Interviewer: The target is a PAS domain S-box-containing protein, or one domain of it: MLENLSLSTIAAMLDTLPVDLTYMDEKDRIVWFSGHRIFNRPPEIIGRDVRECHKESSWPAIDTMIADFKSGASDLVEHFTDKSDGRKIRIRYMAVRDASGGYLGMVEMADDITSVRPSEPV

The starting binder is a nanobody: EVQLVESGGGLVQPGGSLRLSCAASGFTRFRGFMSWVRQAPGKGLEWVATISSISDRTDYVDSVKGRFTISRDNAKKSLYLQMNSLRAEDTAVYYCAKMALGGDEWEIDYRGQGTLVTVSS

Predicted complex (target, then binder):
């Protein structure tokens, strides 16, 4: 029951997860990010359109992803990148919806998969 | 094709002023953080100033605070740097830059060819 959890407890629970979370609202604005960081985000990005933090070459793909989330055509986009320190990072964007399926925005989740075992080791 | 073209550089005496301009073309939208960066002879790039998409935030390197002013005109797709009280150490090639986050830090997505500013008595 969420009424039994304080906001500070919910924040601590989210920060305990070994994932880097960023939330964008239904107007594509960056609103919040969790305390466990794989990507250090400067606080000046809060309130700004998510595209402003990405290379111009990525904007058409972001436009398509957001349109698909808003229309209900997709709920998940996933990709992978390497950090300069050798870590392999999986990044997932996921649509956030209310109980009626209404679009509330999206969450970006990054996690470190460097040590994840292959599904079929030889 | 995305292009950034700087202008307004030249030779100026110490204590003088220059206004640099940057014309942008080929962008889908003229949005996002823009910066001026400079490279003095024999040195690496130094960040000078940054301005947000709607000019509600500006930041400057300490050595130019109070002397330089960054501004933009989104209708004209232009970025500006007003440089006052110029000093010899401001001598550099000045570049207009479109910024993006590259993992942990801001990095240059696009940069122009630069305009030379020489401050000499």
């Amino acid at each position: 029951m969420l009424e039994n959890l304080s906001l500070s407890t919910i924040a601590a629970m989210l920060d305990t997860l070994p994932v880097d979370l960023t939330y964008m609202d239904e107007k594509d604005r960056i609103v919040w990010f969790s305390g466990h960081r794989i990507f250090n985000r400067p606080p000046e990005i809060i309130g700004r359109d998510v595209r402003e933090c990405h290379k111009e070459s990525s904007w058409p793909a972001i436009d398509t992803m957001i349109a698909d989330f808003k229309s209900g055509a997709s709920d998940l986009v996933e990709h992978f990148t390497d950090k300069s320190d050798g870590r392999k990072i999986r990044i997932r964007y996921m649509a956030v919806r209310d109980a009626s399926g209404g679009y509330l925005g999206m969450v970006e989740m990054a996690d470190d998969i460097t040590s994840v075992r292959p599904s079929e080791p030889v | 094709e995305v292009q950034l073209v700087e202008s307004g550089g030249g030779l100026v005496q110490p204590g003088g002023s220059l206004r640099l301009s940057c014309a942008a073309s080929g962008f889908t939208r003229f949005r996002g953080f823009m910066s001026w960066v400079r490279q003095a002879p024999g040195k690496g790039l130094e960040w000078v100033a940054t301005i947000s998409s709607i000019s509600d935030r500006t930041d400057y390197v300490d050595s130019v605070k109070g002397r330089f002013t960054i501004s933009r005109d989104n209708a004209k797709k232009s970025l500006y740097l007003q440089m006052n009280s110029l000093r010899a150490e401001d001598t550099a090639v000045y570049y207009c830059a479109k910024m993006a986050l590259g993992g942990d830090e801001w990095e240059i997505d696009y940069r122009g060819q630069g305009t030379l500013v020489t401050v000499s008595s």

Where do they meet?

Designer: The binder's three loops, CDR1, CDR2 and CDR3, cover a site running from target Ile38 to Asp63, plus a stretch around Lys83. Charged residues lie alongside the target's nonpolar Pro42, Ile45, Cys53 and Trp59. Numbering is sequential along each chain, with no antibody scheme. All structures and effects on binding are computed, not measured.

Interviewer: Each round compares a mutated binder with the incumbent, the best design so far. Asp104Leu and the starting design bind about equally: true or false?

Designer: False; the variant is predicted to bind worse. In CDR3, Asp104 forms a salt bridge with target Lys83 and a hydrogen bond to the backbone of target Asn40. Leucine's side chain can make neither, a likely reason, though the variant cannot be placed reliably.

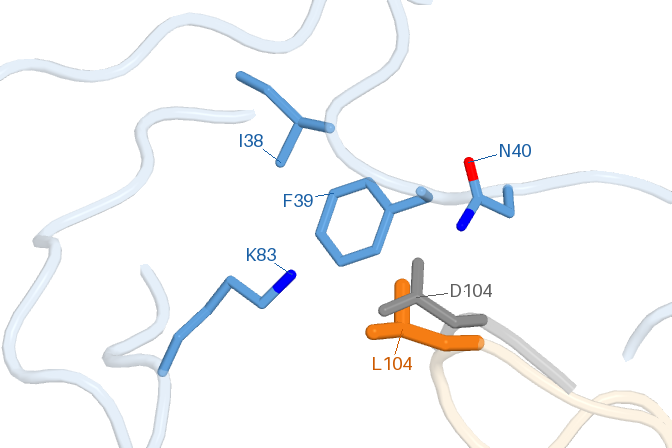
Asp104Leu is shown with the old side chain gray, the new one orange, and target Ile38, Phe39, Asn40 and Lys83 blue. Throughout, dashed lines are the polar contacts of just the one model drawn; the text follows the consensus of the predictions, so the two can differ.

Interviewer: What is your verdict on Ser53Asn: a help, a hindrance, or neither?

Designer: A predicted hindrance. Ser53, in CDR2, only grazes target Glu52. The larger asparagine may fit poorly, but with the variant's placement uncertain, the contacts offer little explanation.

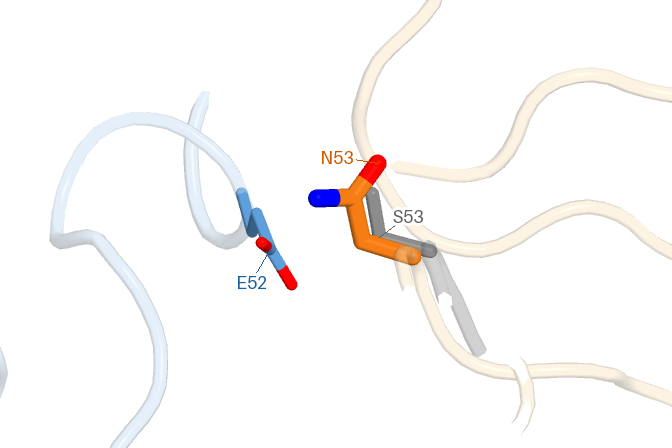
Ser53Asn is shown beside target Glu52.

Interviewer: Classify the effect of Lys98Gly on affinity: enhancing, neutral, or detrimental?

Designer: Detrimental, as modelled. Lys98 in CDR3 pairs with the oppositely charged target Glu56. Glycine removes the side chain and tends to loosen the backbone, and either could matter. No dependable complex emerges.

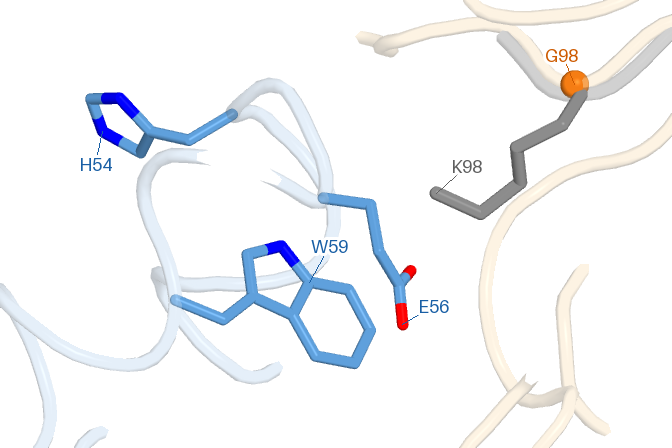
Lys98Gly is overlaid on the earlier pose, with target His54, Glu56 and Trp59.

Interviewer: Suppose I claim that Ser52Asn binds about as well as the incumbent.

Designer: The prediction says otherwise: it binds worse. Ser52 in CDR2 lies just within reach of target Arg48. Asparagine might crowd that spot, but the variant's position is too uncertain to tell.

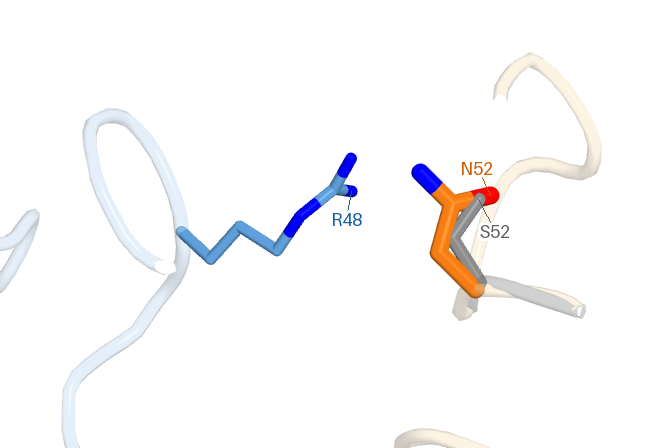
Ser52Asn is overlaid on the earlier pose, beside target Arg48.

Interviewer: Does Glu107Tyr help, hinder, or do neither?

Designer: It is expected to hinder binding. Glu107 in CDR3 makes a salt bridge with target Lys55. Tyrosine substitutes a bulky neutral ring, and without a reliable pose I cannot separate lost charge from added size.

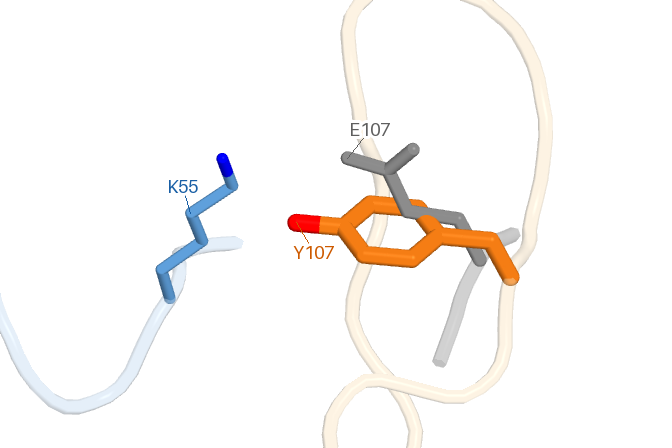
Glu107Tyr appears with target Lys55.

Interviewer: How would you classify Asp56Pro?

Designer: As detrimental to predicted affinity. Asp56 in CDR2 forms a salt bridge with target Arg48. Proline gives up the charge and constrains the backbone, either of which may explain why the variant has no well-defined placement.

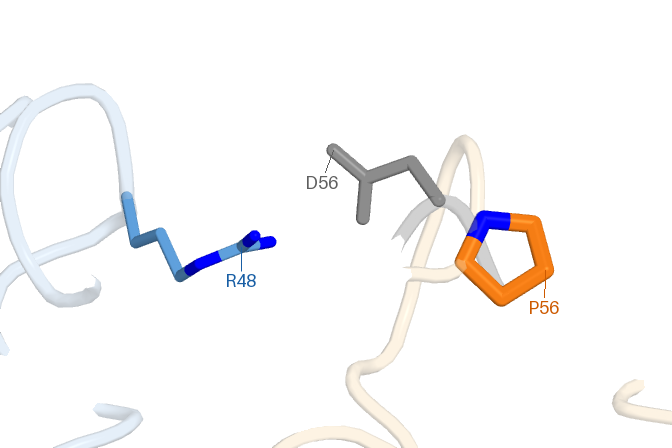
Asp56Pro is laid onto the earlier pose, next to target Arg48.

Interviewer: True or false: Leu101Tyr leaves binding about the same?

Designer: False; computed binding is worse, and the starting design remains the incumbent. Leu101 in CDR3 nestles against target Pro42, Ile45 and Cys53, sharing a backbone hydrogen bond with Cys53. Tyrosine may be too large or polar for that patch, although its own contacts are unresolved.

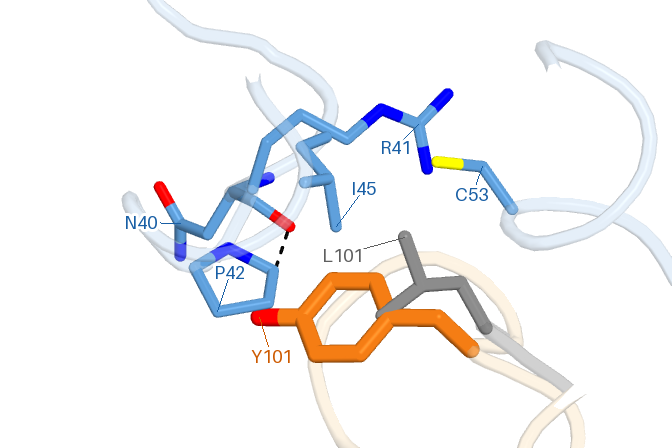
Leu101Tyr is shown among target Asn40, Arg41, Pro42, Ile45 and Cys53.

Interviewer: Your verdict on Ile54Asp?

Designer: A large help to predicted binding, and it becomes the incumbent. Neither residue at this CDR2 position holds a steady target contact in this comparison, but neighbouring binder Ser53 gains a hydrogen bond to target Glu52. Replacing a greasy side chain with a charged one may help the loop settle, though the contacts hardly explain so large a gain.

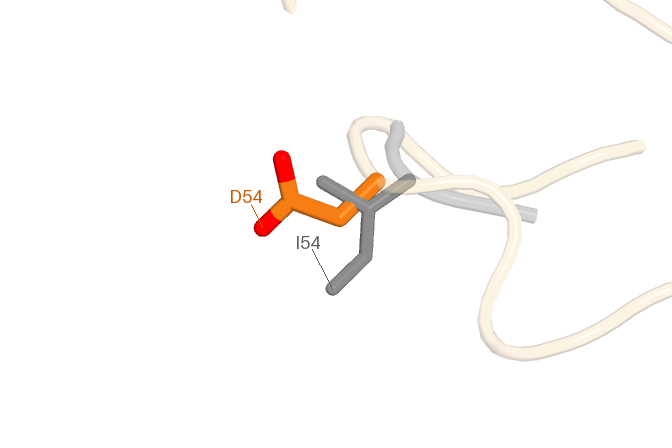
Ile54Asp is shown with no target residue near enough to draw.

Interviewer: Is Gly32Ile enhancing, neutral, or detrimental?

Designer: Enhancing, by prediction, so it is kept alongside Asp54. Gly32 in CDR1 scarcely reaches target Glu52, whereas isoleucine rests against target Trp59, plausibly covering nonpolar surface. Binder Val2, Arg29 and Arg31 also gain packing against target Glu56, Arg51 and Glu52, respectively.

Meanwhile, binder Arg31 leaves Trp59, and binder Lys98 and Glu107 lose their salt bridges, so those bridges appear dispensable in this arrangement.

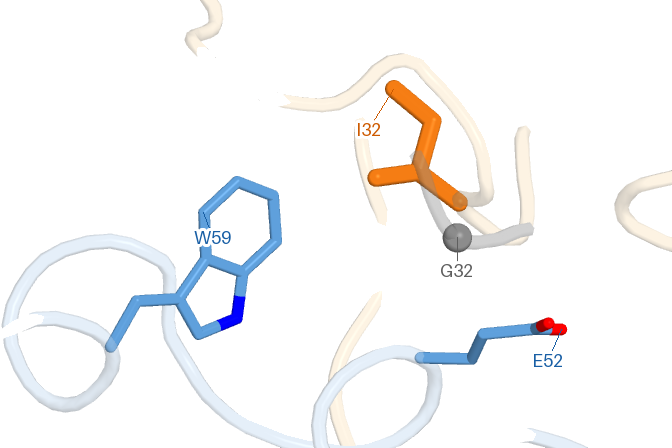
Gly32Ile appears with target Glu52 and Trp59.

Interviewer: Leu101Phe+Glu105Gly and the incumbent bind about equally. True or false?

Designer: False; the pair is predicted to bind far worse. Phenylalanine keeps the contacts with target Ile45 and Cys53 and reaches Ile30, Arg41 and His54, but leaves Pro42. Binder Glu105 has no steady partner, and its glycine replacement only brushes target Phe39, Asn40 and Arg41.

Despite some gains elsewhere, binder Gly103 and Asp104 lose their hydrogen bonds to target Arg41 and Asn40, and binder Arg29 loses its salt bridge to target Asp63. The ring may displace CDR3, which would fit the tyrosine result, but the glycine could also be responsible.

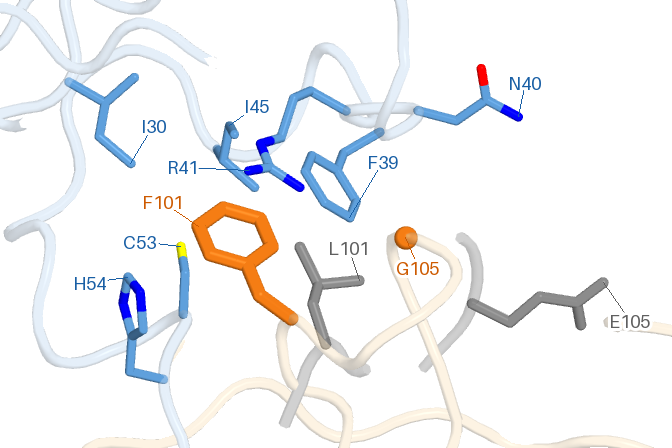
Leu101Phe+Glu105Gly is shown with target residues including Phe39, Arg41, Ile45 and Cys53.

Interviewer: Is Arg57Tyr+Gly103Met a help, a hindrance, or neither?

Designer: A help, as modelled, and both mutations join the incumbent. In CDR2, Tyr57 lies against target Glu44 as the arginine does. In CDR3, Met103 keeps the backbone hydrogen bond to target Arg41 and adds packing against target Phe39 and Lys83. Its flexible, nonpolar side chain plausibly suits an aromatic ring and lysine's hydrocarbon stem.

Binder Ser52 and Asp104 gain hydrogen bonds to target Arg48 and Asn40, while binder Phe27 leaves target Glu56. Neither mutation is tested alone, so neither can take the credit.

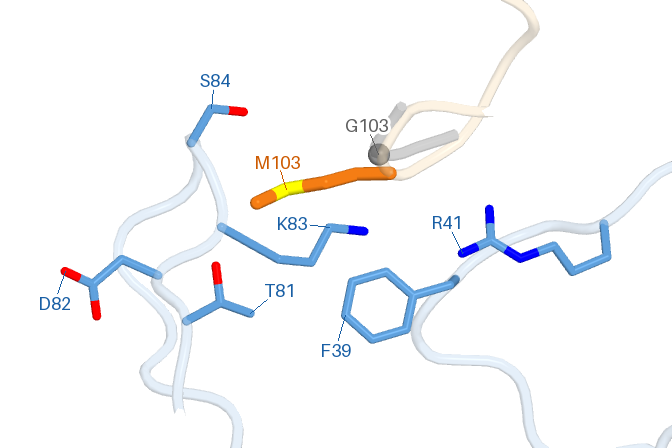
Gly103Met is shown with target residues including Phe39, Arg41 and Lys83.

Interviewer: Which class does Ala100Trp fall into?

Designer: Detrimental to computed affinity. Both side chains at this CDR3 position lean on target His54 and Lys55, so the much larger ring finds no new partner. Binder Asp104 also loses a hydrogen bond to target Asn40, suggesting that the bulk nudges the loop.

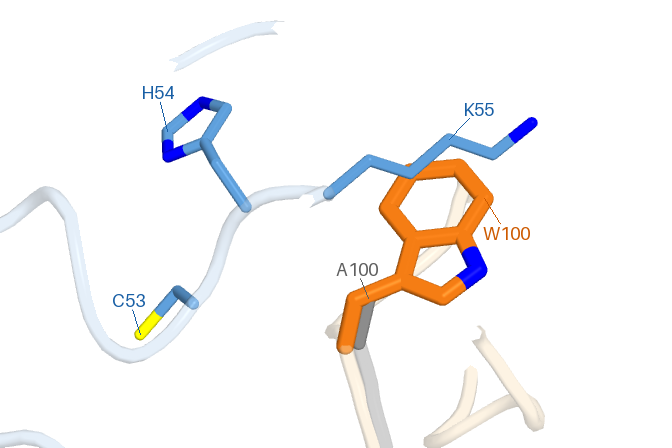
Ala100Trp appears beside target Cys53, His54 and Lys55.

Interviewer: I claim that Arg31Ile roughly matches the incumbent. True or false?

Designer: False; its predicted binding is far worse. Arg31 in CDR1 lies against target Glu52 and forms a salt bridge with it. Isoleucine, shorter and uncharged, keeps no steady contact, and the binder sits differently. The arginine probably helps set its orientation.

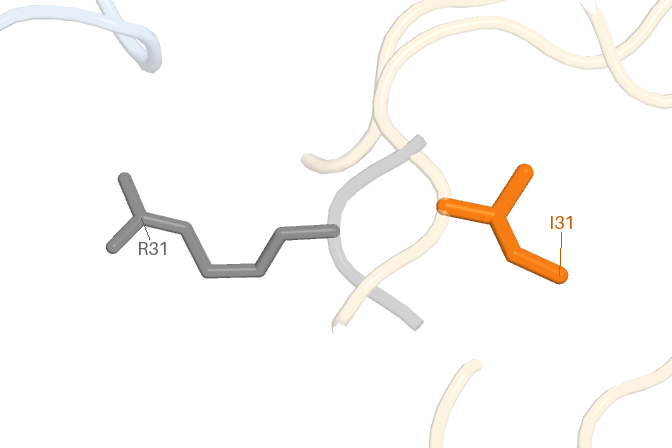
Arg31Ile is shown with the old binder laid onto the new pose and no target residue within drawing range.

Interviewer: What is the verdict on Arg29Phe?

Designer: A large hindrance in the prediction. Arg29 in CDR1 runs alongside target Arg51 and Trp59 and forms a salt bridge with Asp63. Phenylalanine removes the like charge near Arg51, but also the means to make that bridge, which seems to matter more. The variant has no trustworthy pose.

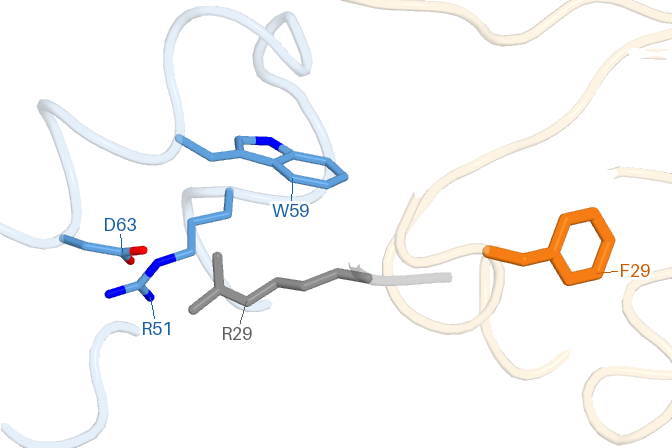
Arg29Phe is overlaid on the earlier pose, with target Arg51, Trp59 and Asp63.

Interviewer: Classify Trp106Asp for me.

Designer: Strongly detrimental to predicted binding. Trp106 in CDR3 covers target Pro42, Ile45 and Cys53 and hydrogen-bonds to Glu44. Aspartate would probably leave that nonpolar patch exposed and bring negative charge near Glu44, though the variant's arrangement is uncertain.

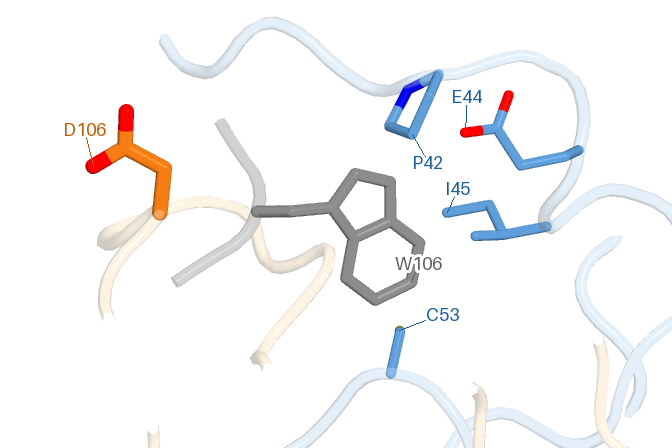
Trp106Asp is laid onto the earlier pose, with target Pro42, Glu44, Ile45 and Cys53.

Interviewer: True or false: Arg29Leu+Tyr110Leu binds about as well as the incumbent?

Designer: False; it is modelled as binding far worse. Neither leucine holds a steady contact, so Arg29's packing and salt bridge go, along with the packing and hydrogen bond between CDR3's Tyr110 and target Glu56. Binder Arg31 switches from target Glu52 to Asp49, near the like-charged Arg51, and binder Lys98 and Ala100 lose hold of target His54. The cost cannot be divided between the mutations.

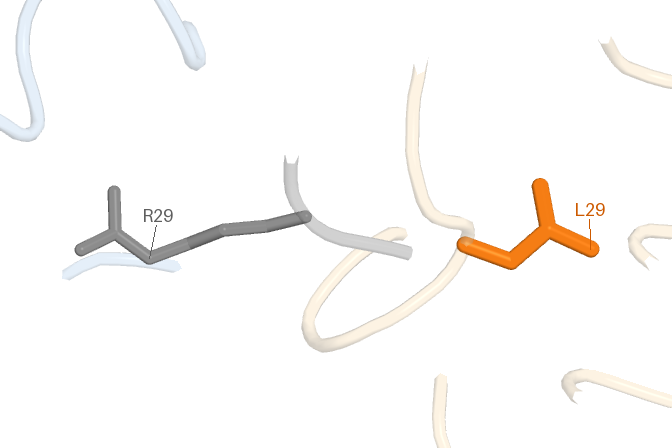
Arg29Leu is shown with the old binder laid onto the new pose and no target residue close enough to draw.

Interviewer: Does Arg29Phe+Lys98Trp help, hinder, or do neither?

Designer: It greatly hinders predicted binding, so the incumbent stays. Arg29's charge is removed again, and a bulky ring replaces Lys98, which now hydrogen-bonds to the backbone of target His54. The variant cannot be positioned with confidence. Since Arg29Phe alone is already far worse, the tryptophan's share is unclear.

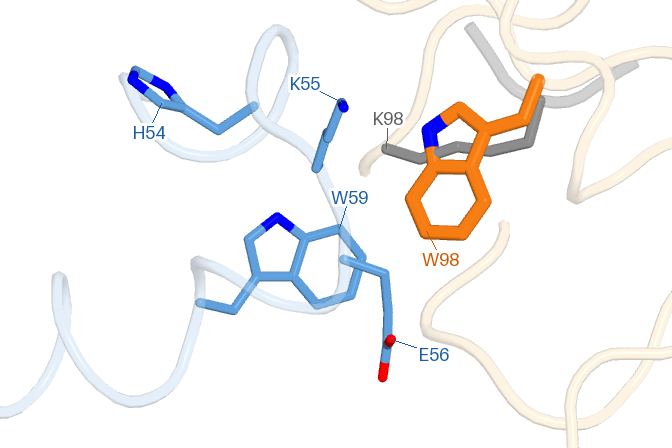
Lys98Trp is overlaid on the earlier pose, with target His54, Lys55, Glu56 and Trp59.

Interviewer: Which design ranks highest overall?

Designer: Gly32Ile+Ile54Asp+Arg57Tyr+Gly103Met, which is predicted to bind far better than the start. Its interface is modelled with confidence, and here binder Asp54 does form a salt bridge with target Arg48.

Its sequence is: EVQLVESGGGLVQPGGSLRLSCAASGFTRFRIFMSWVRQAPGKGLEWVATISSDSDYTDYVDSVKGRFTISRDNAKKSLYLQMNSLRAEDTAVYYCAKMALGMDEWEIDYRGQGTLVTVSS

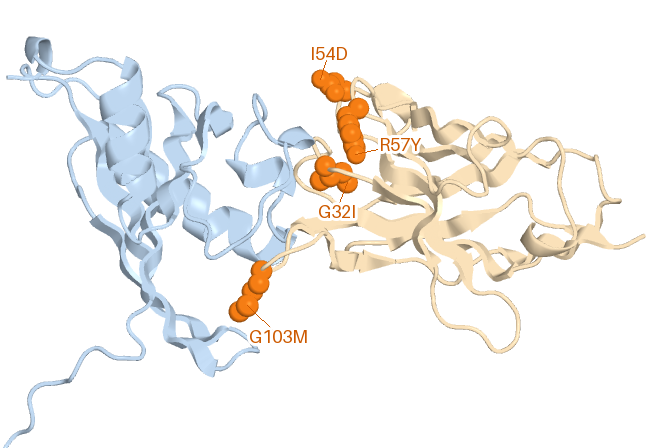
The whole final complex shows the target in pale blue and the binder in pale orange, with side chains that differ from the start as orange spheres.

Interviewer: What does this target want from a binder?

Designer: The predictions favor nonpolar packing framed by matched charges and hydrogen bonds. In CDR3, that means Leu101 and Trp106 over target Pro42, Ile45 and Cys53, a small residue at 100, and acidic Asp104 facing target Asn40 and Lys83. Binder Lys98, Asp109 and Tyr110 hold the target stretch from His54 to Glu56. Binder Met103 adds packing against target Phe39, though it is supported only together with Tyr57.

In CDR1, they favor arginines at 29 and 31 for target Asp63 and Glu52, with hydrophobic Ile32 against target Trp59. In CDR2, they favor small serines at 52 and 53 and aspartates at 54 and 56, on the loop facing target Arg48 and Glu52.

They argue against removing those charges or that of binder Glu107, putting an acid at 106, or adding aromatic bulk at 100 or 101. Touching more target residues is not enough in itself: the larger side chains that fare well come in designs that preserve CDR3's hydrogen bonds to target Asn40 and Arg41.